The target was a TusA family sulfurtransferase from Neokomagataea, or possibly one domain of it: MKENEIHTIDIRDKKCPMTTVYIRTKFDSIDAGDKLEIILKGHETRKNVQEMLRFIPCIVVKDFDVYMDDNSFSGLIEKE

The starting binder was an antibody Fv: VH: QVQLVQSGAEVKKPGASVKVSCETSGYTSTREYISWVRQAPGHGLEWMGWIFINSGKTNYAQKLQGRVTMTTDTSTSTAYMELRSLRSDDTAVYYCARIDPTIGALAYWGQGTLVTVSS VL: DIQMTQSPSSVSASVGDRVTITCRASQGDSDDLAWFQHKPGKAPKLLIYAADELHSGVPSRFSGSGSGTDFTLTISSLQPEDFATYYCQQKDDGIQTFGQGTRLEIK

Folding the sequences together gives this model.
Amino acid sequence: MKENEIHTIDIRDKKCPMTTVYIRTKFDSIDAGDKLEIILKGHETRKNVQEMLRFIPCIVVKDFDVYMDDNSFSGLIEKE
Amino acid sequence: QVQLVQSGAEVKKPGASVKVSCETSGYTSTREYISWVRQAPGHGLEWMGWIFINSGKTNYAQKLQGRVTMTTDTSTSTAYMELRSLRSDDTAVYYCARIDPTIGALAYWGQGTLVTVSS
Amino acid sequence: DIQMTQSPSSVSASVGDRVTITCRASQGDSDDLAWFQHKPGKAPKLLIYAADELHSGVPSRFSGSGSGTDFTLTISSLQPEDFATYYCQQKDDGIQTFGQGTRLEIK
Repeated sequence: MKENEIHTIDIRDKKCPMTTVYIRTKFDSIDAGDKLEIILKGHETRKNVQEMLRFIPCIVVKDFDVYMDDNSFSGLIEKE
Repeated sequence: QVQLVQSGAEVKKPGASVKVSCETSGYTSTREYISWVRQAPGHGLEWMGWIFINSGKTNYAQKLQGRVTMTTDTSTSTAYMELRSLRSDDTAVYYCARIDPTIGALAYWGQGTLVTVSS
Repeated sequence: DIQMTQSPSSVSASVGDRVTITCRASQGDSDDLAWFQHKPGKAPKLLIYAADELHSGVPSRFSGSGSGTDFTLTISSLQPEDFATYYCQQKDDGIQTFGQGTRLEIK
């Protein structure tokens, strides 16, 4: 029996283009069925990451919403 | 549908305090906050501070130095703003506004509460 | 603290005109910039968020642009209901700052 894990990546201190690189690297390292919480900062980064997620094998479990008072957002995806 | 309903107009004397309530419907995420904004006659909008609804975490505008307290009562879904040591230049319409967490902006506003400070 | 300066302070225009209002932050690079319409006796109404995103239900004649410290609200063809005061607001590191407002009047 395989248990799926919830992972977290916090990219609030990263800038484009490294934001998508960090997420993709983390995503590639986790197992199918695992979930990944993504914490990011800024509206532009949120839009760029949302676009990237359309092109990788994931299900958006929770779309990005406000995380903290620092213009940050949190979303949750599941790896297919 | 999110609605914010504020308490009624108040008339106060200098040195008194006022506490304005803001009842919100459609309670959702633990990361939502209420901002308080006022407008004095002939002036623009002025941010007073915010409060996260569930945690009660606050941040106040520096100009209101120790005169303002914001609280919430989660059992009644109501936020409060208390302004103490009132002065005539605190006469204003006071608004509560609620963040929409999906867009990160103040999408929902109360109807406003006129507070008049006069001797 | 960040100061938000709007230009112009007021503008007179006719129905059908194109109007541009600018907003400049004294510092910072936050893209958490909103535009509000405010009419006497009513609550402020959100028009634009994230500098350039149109809020649901807002007519498409409104648009926003800009980044860094310089932001613009454009109304492409004024309607009678657009005469109001407009405010920008930036949120940055827990501080919310409104511009001083731009009053849009009938010419």

The site comprised two stretches of the target, Gly42 to Lys47 and Lys62 to Phe73. The light chain covered the first and reached target Asp69 and Asn71, while the heavy chain lay mainly along the second. Numbering is sequential along each chain and follows no antibody scheme. All structures and effects on binding were computed, so they are plausible estimates rather than measurements.

Each trial modified the baseline, the best design up to that point. Trial 1 combined heavy-chain Pro101Lys with light-chain Ala50Gln and Gly94Asn. The proline and glycine had formed backbone hydrogen bonds with target Val66 and Asp69, respectively, and the alanine had rested against target His43. The variant was predicted to bind far less strongly than the baseline. It could not be placed reliably, leaving the cause unresolved.

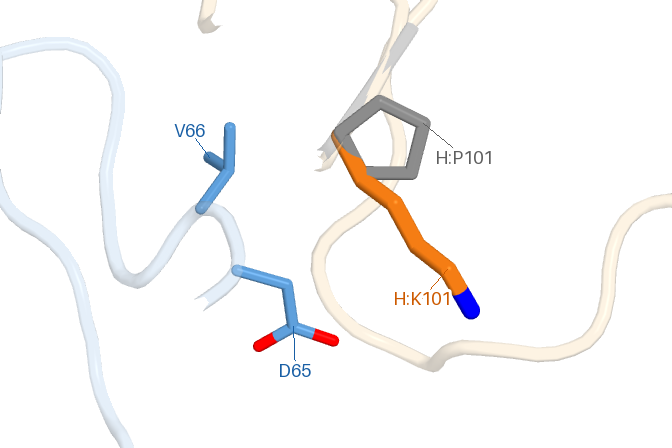
Heavy-chain Pro101Lys near target Asp65 and Val66, with the old side chain gray, the new one orange and target residues blue. In every panel, a dashed line is a polar contact in that particular model; a bond that most other predictions lack is treated as absent in the text.

Trial 2 made heavy-chain Pro101Ile and Gly104Asp and light-chain Asp32Gln. The proline had met target Val66, the glycine had grazed target Val66 and Phe73, and the aspartate had hydrogen-bonded to target His43. In the predictions, this set fell far short of the baseline. No dependable binding geometry emerged to show which change was responsible.

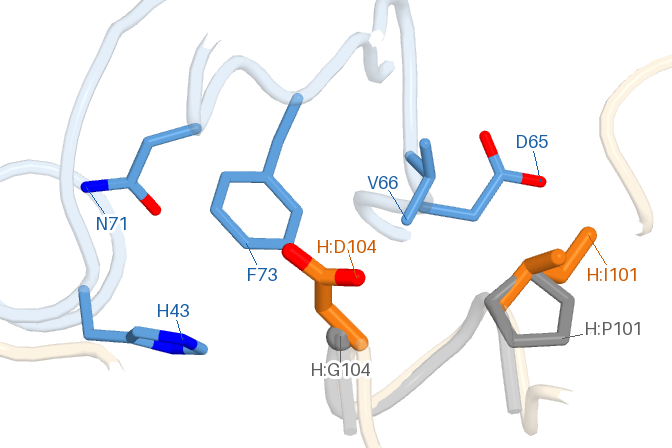
Heavy-chain Pro101Ile and Gly104Asp near target His43, Val66, Asn71 and Phe73.

Trial 3 made heavy-chain Phe52Asn, Thr102Trp and Ile103Thr. The threonine backbone had hydrogen-bonded to target Arg46, while the other two residues made only marginal contact. Following these changes, the binder was expected to bind about as tightly as the baseline. The tryptophan kept that bond and lay against target Asp63 to Asp65, but losses elsewhere, including the salt bridge from heavy-chain Lys57 to target Asp69, may have offset the gain.

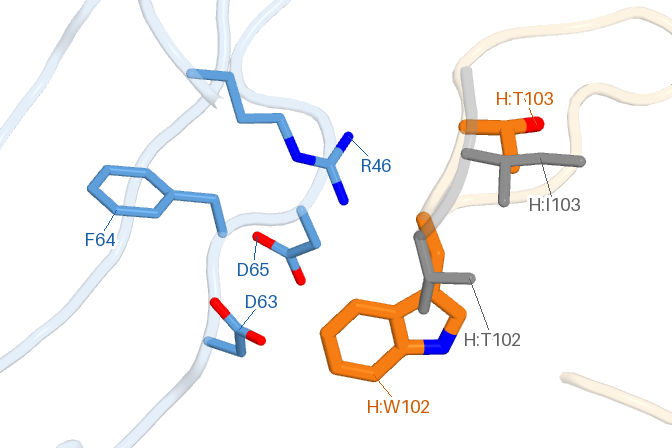
Heavy-chain Thr102Trp and Ile103Thr near target Arg46, Asp63, Phe64 and Asp65.

Trial 4 made light-chain Asp31Ser, Asp32Glu and Tyr49Phe. Between them, the aspartates had hydrogen-bonded to target His43, Glu44 and Asn71; the tyrosine had no persistent contact. Under these changes, the modelled interface became far weaker. The binder found no reliable position, possibly because that polar network depended on side-chain length.

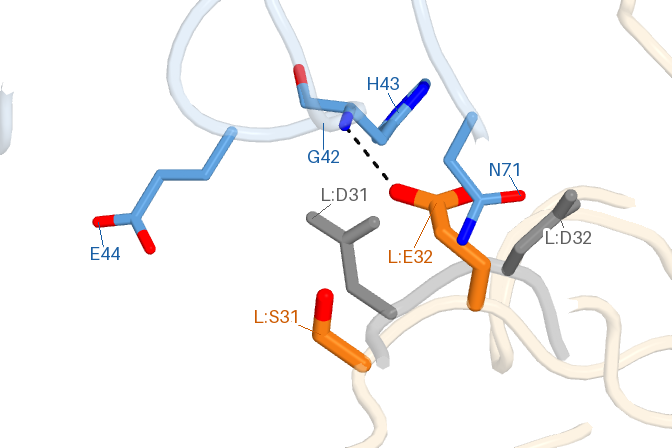
Light-chain Asp31Ser and Asp32Glu near target Gly42, His43, Glu44 and Asn71.

Trial 5 tested heavy-chain Arg31Thr. The arginine had lain against target Val66 and Tyr67, near the like charge of target Lys62. The variant seemed, by prediction, to bind about as strongly as the baseline. Threonine only brushed target Val66, so lost packing may have cancelled any relief from repulsion.

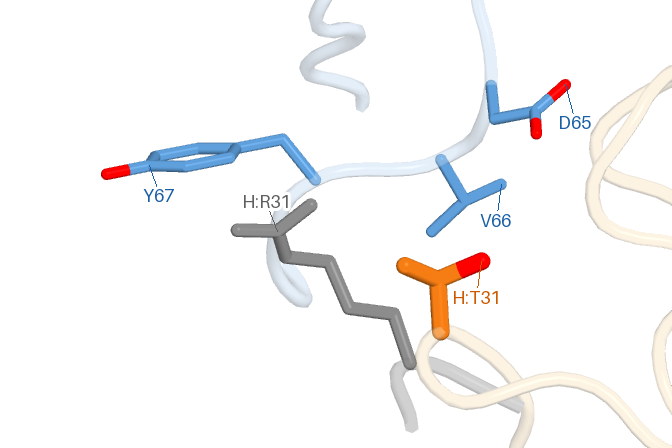
Heavy-chain Arg31Thr near target Asp65, Val66 and Tyr67.

Trial 6 tested heavy-chain Phe52Leu, replacing a ring that had skimmed target Asp69. Its computed standing roughly matched the baseline. Leucine made no lasting contact, suggesting that the ring had contributed little.

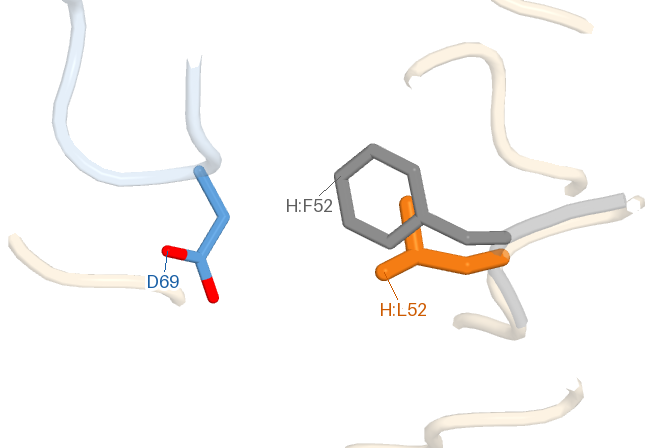
Heavy-chain Phe52Leu near target Asp69.

Trial 7 combined heavy-chain Arg31Asn and Phe52Ala, at the same two positions, with light-chain Glu53Asp, where the glutamate had formed a salt bridge with target Lys47. The resulting binder was expected to hold the target about as tightly as the baseline. The asparagine hydrogen-bonded to the backbone of target Val66, and the aspartate kept the bridge. Target Asp69 switched its salt bridge from heavy-chain Lys57 to light-chain Lys91, in what appeared to be an even exchange overall.

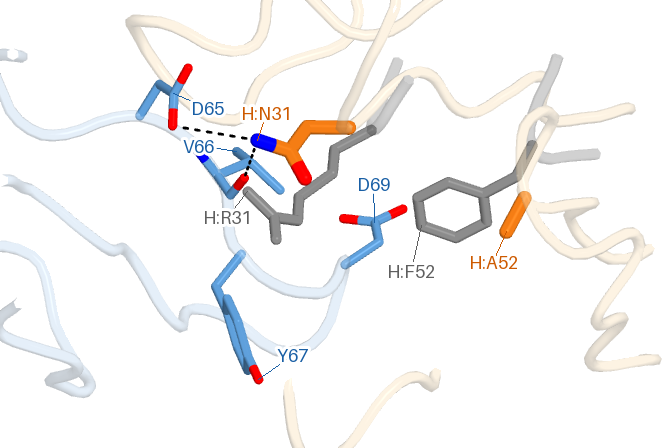
Heavy-chain Arg31Asn and Phe52Ala near target Val66, Tyr67 and Asp69.

Trial 8 made heavy-chain Arg31Tyr and Gly104Asn and light-chain Ala50Gly. The arginine had covered target Val66 and Tyr67, the glycine had scarcely reached target Val66 and Phe73, and the alanine had met target His43. The predicted interface became stronger, and this variant became the baseline. Tyrosine lay against target Tyr67 and Met68, asparagine reached target Phe73, and light-chain Glu53 moved its salt bridge from target Lys47 to Arg46. Better coverage of nonpolar surface without the arginine's repulsion was a plausible cause, though no change was isolated.

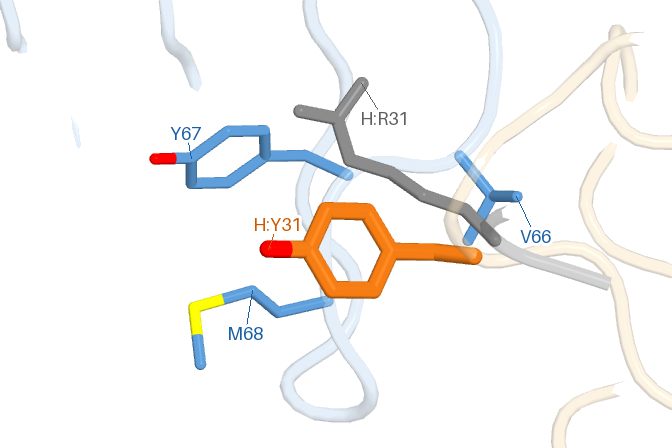
Heavy-chain Arg31Tyr near target Val66, Tyr67 and Met68.

Trial 9 made heavy-chain Phe52Leu and Ile53Leu and light-chain Asp32Asn. The phenylalanine now rested on target Asp69, the isoleucine had no stable contact, and the aspartate engaged target His43 and Asn71. The variant was predicted to bind more strongly, and all three changes were carried forward. Asparagine preserved the aspartate's contacts, neither leucine engaged the target, and heavy-chain Tyr31 gained contact with target Asp69. Removing a negative charge near acidic target loops may have helped, but the contributions could not be separated.

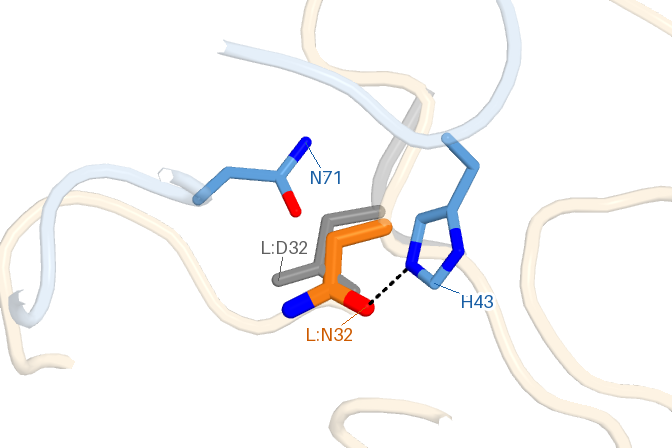
Light-chain Asp32Asn near target His43 and Asn71.

Trial 10 tested light-chain Lys91Ser, at a CDR-L3 position with no persistent target contact. It outperformed the baseline in the predictions and was retained. Serine also stayed clear of the target, so the contacts did not explain the gain.

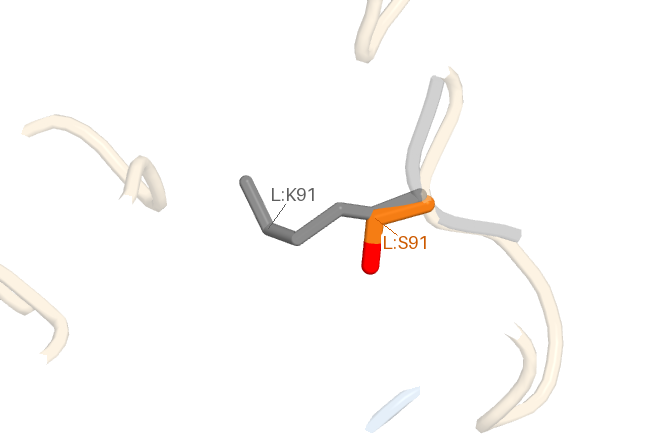
Light-chain Lys91Ser, with no target residue near enough to be drawn.

Trial 11 combined heavy-chain Asn104Asp with light-chain Asp31Leu and Gly50Pro. The asparagine and aspartate had both hydrogen-bonded to target Asn71, the aspartate also to the backbone of target His43 and Glu44, and the glycine had grazed target His43. After these changes, the binder was expected to bind far less tightly than the baseline. Its placement was uncertain; leucine's inability to form side-chain hydrogen bonds was one possible cause.

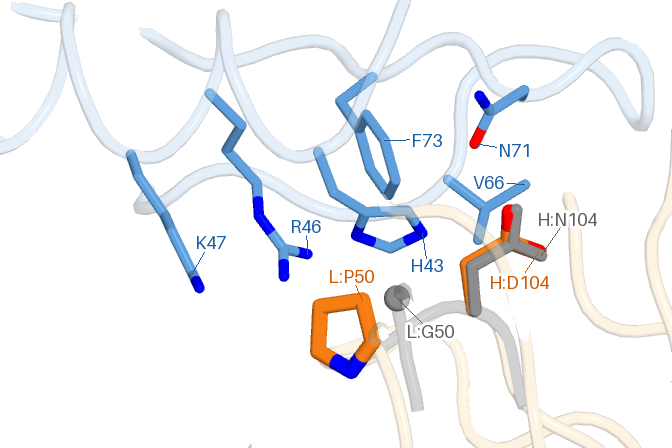
Heavy-chain Asn104Asp and light-chain Gly50Pro near target His43, Val66, Asn71 and Phe73.

Trial 12 tested heavy-chain Asn104Tyr. Besides bonding to target Asn71, the asparagine had nestled against target Val66 and Phe73. The modelled interface became weaker than the baseline's. Tyrosine touched all three residues and hydrogen-bonded to the backbone of target Met68 and Asn71, so its bulk may have cost more than the added contacts returned.

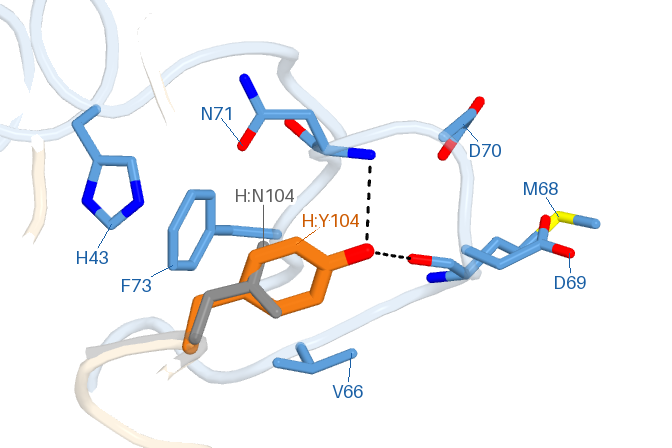
Heavy-chain Asn104Tyr near target Val66, Met68, Asn71 and Phe73.

Trial 13 replaced the same residue through heavy-chain Asn104Phe. This variant was predicted to bind far less strongly than the baseline. The ring contacted target Val66, Asn71 and Phe73 but formed no hydrogen bond. Together, the two aromatic variants suggested a preference for a compact polar residue, with tyrosine's hydroxyl partly compensating for its size.

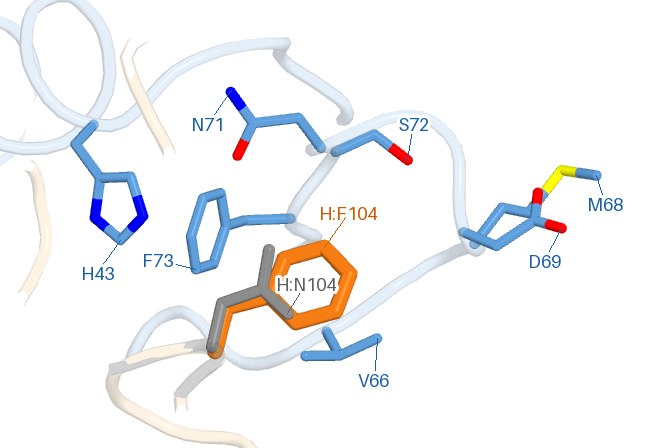
Heavy-chain Asn104Phe near target Val66, Asn71 and Phe73.

Trial 14 made heavy-chain Ile103Tyr and light-chain Asp31Lys and Tyr49Thr. The isoleucine and tyrosine had lightly touched target His43, whose backbone bonded to the aspartate. The set's computed standing was far below the baseline. No trustworthy complex emerged. Lysine cannot accept hydrogen bonds as aspartate does, which may have contributed.

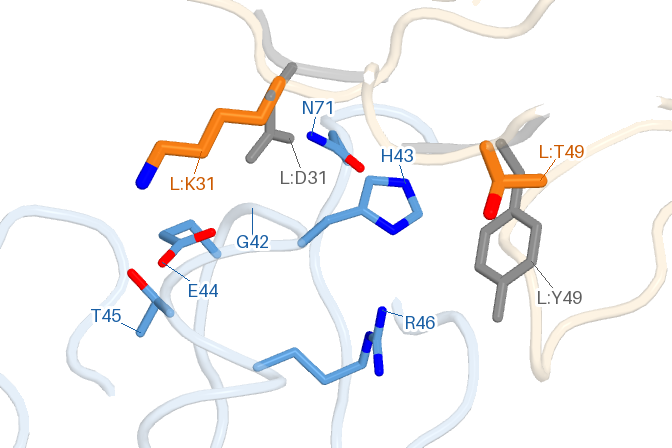
Light-chain Asp31Lys and Tyr49Thr, overlaid on the baseline pose near target His43, Glu44, Arg46 and Asn71.

Trial 15 tested heavy-chain Pro101Tyr. The proline had both pressed against target Val66 and shared a backbone hydrogen bond with it. Following this change, binding was expected to be far weaker than the baseline's. The binder had no well-defined position, as with lysine and isoleucine here earlier, suggesting that proline's small, rigid ring held CDR-H3 in shape.

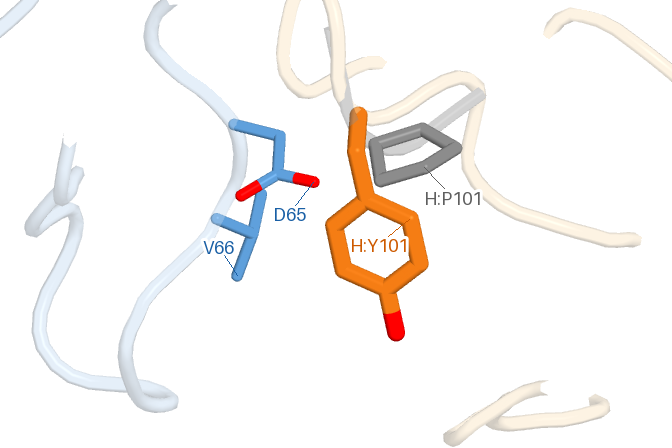
Heavy-chain Pro101Tyr, overlaid on the baseline pose near target Asp65 and Val66.

Trial 16 made heavy-chain Tyr31Trp and light-chain Asp31Ser and Asn32Met. The tyrosine had spanned target Val66 to Asp69 and bonded to the latter's backbone, while the light-chain pair had held target His43 and Asn71. The predicted interface became far weaker than the baseline's. New contacts could not be assigned, but altering three hydrogen-bonding residues may have loosened both halves of the site.

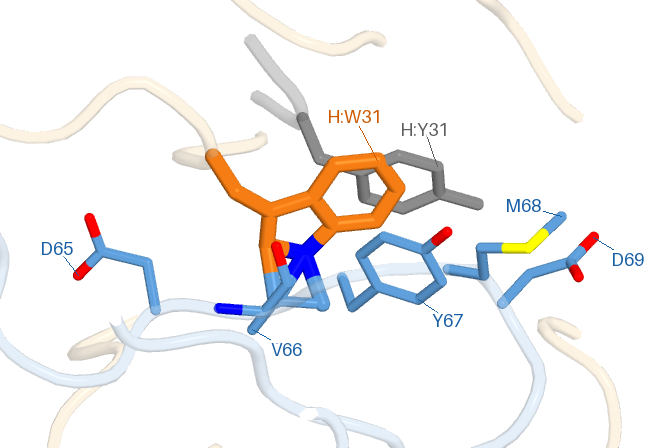
Heavy-chain Tyr31Trp near target Val66, Tyr67, Met68 and Asp69.

Trial 17 combined heavy-chain Tyr31Asn and light-chain Asn32Asp, at two of those positions, with light-chain Glu53Ser, where the glutamate had formed a salt bridge with target Arg46. The variant was computed to bind far less strongly than the baseline. The new asparagine bonded to the backbone of target Val66 and Tyr67, the aspartate to target His43, and the serine to target Lys47. These bonds apparently did not make up for losing the aromatic packing, the salt bridge and the bond from heavy-chain Asn104 to target Asn71.

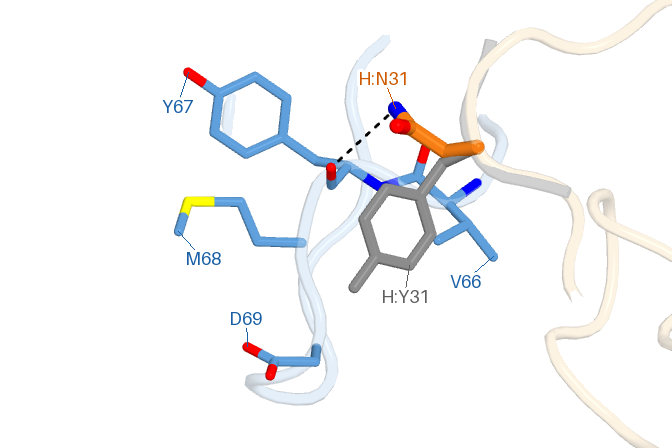
Heavy-chain Tyr31Asn near target Val66, Tyr67, Met68 and Asp69.

Trial 18 made heavy-chain Ser29Gly and Ile99Thr and light-chain Tyr49Leu. The serine had grazed target Asp65, the isoleucine target Val66, and the tyrosine target His43 and Arg46. The set greatly underperformed the baseline in the predictions. Most of these faint contacts vanished, as did a backbone bond between light-chain Asp93 and target Asp69, although heavy-chain Trp50 gained contact with that target residue. Such modest shifts did not fully explain the loss.

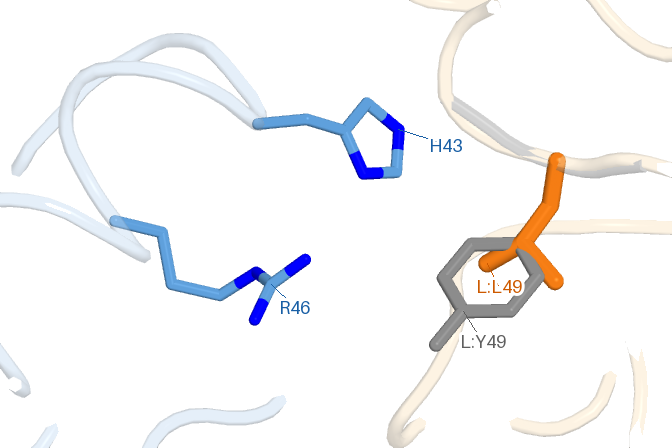
Light-chain Tyr49Leu near target His43 and Arg46.

The best design came from trial 10 and was predicted to bind far better than the start: VH: QVQLVQSGAEVKKPGASVKVSCETSGYTSTYEYISWVRQAPGHGLEWMGWILLNSGKTNYAQKLQGRVTMTTDTSTSTAYMELRSLRSDDTAVYYCARIDPTINALAYWGQGTLVTVSS VL: DIQMTQSPSSVSASVGDRVTITCRASQGDSDNLAWFQHKPGKAPKLLIYGADELHSGVPSRFSGSGSGTDFTLTISSLQPEDFATYYCQQSDDGIQTFGQGTRLEIK

It carried heavy-chain Arg31Tyr, Phe52Leu, Ile53Leu and Gly104Asn with light-chain Asp32Asn, Ala50Gly and Lys91Ser, and its interface was modelled with confidence.

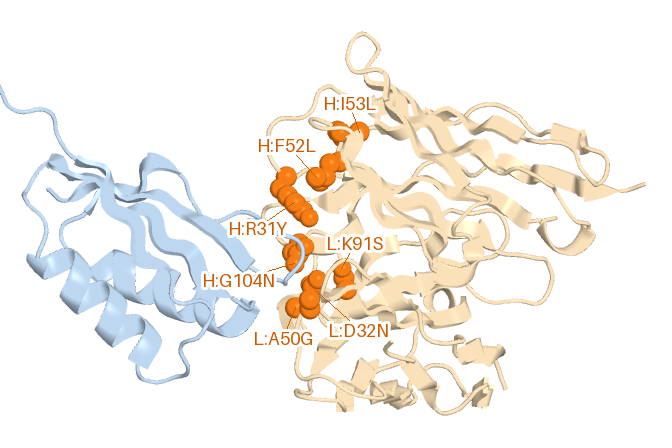
The final complex, with the target pale blue, the binder pale orange and side chains that differ from the start as orange spheres.

Overall, the predictions favored a binder that engaged both stretches of the site. Along target Val66 to Phe73, they favored a heavy chain with tyrosine at 31 for broad packing, proline at 101 against target Val66, and a compact, hydrogen-bonding asparagine at 104. In the light chain, they favored the short polar Asp31 and Asn32 around target His43 and Asn71, the acidic Asp52 and Glu53 opposite target Lys47 and Arg46, and backbone bonds from Asp93 and Gly94 to target Asp69. Serine was preferred to lysine at light-chain 91, despite making no steady contact.

Single changes argued against tyrosine at heavy-chain 101 and against tyrosine or phenylalanine at heavy-chain 104. Every variant replacing light-chain Asp31 was also predicted to be far worse, though each carried other changes. Added contacts alone did not ensure better predicted binding; side-chain size and hydrogen-bond geometry appeared to matter more.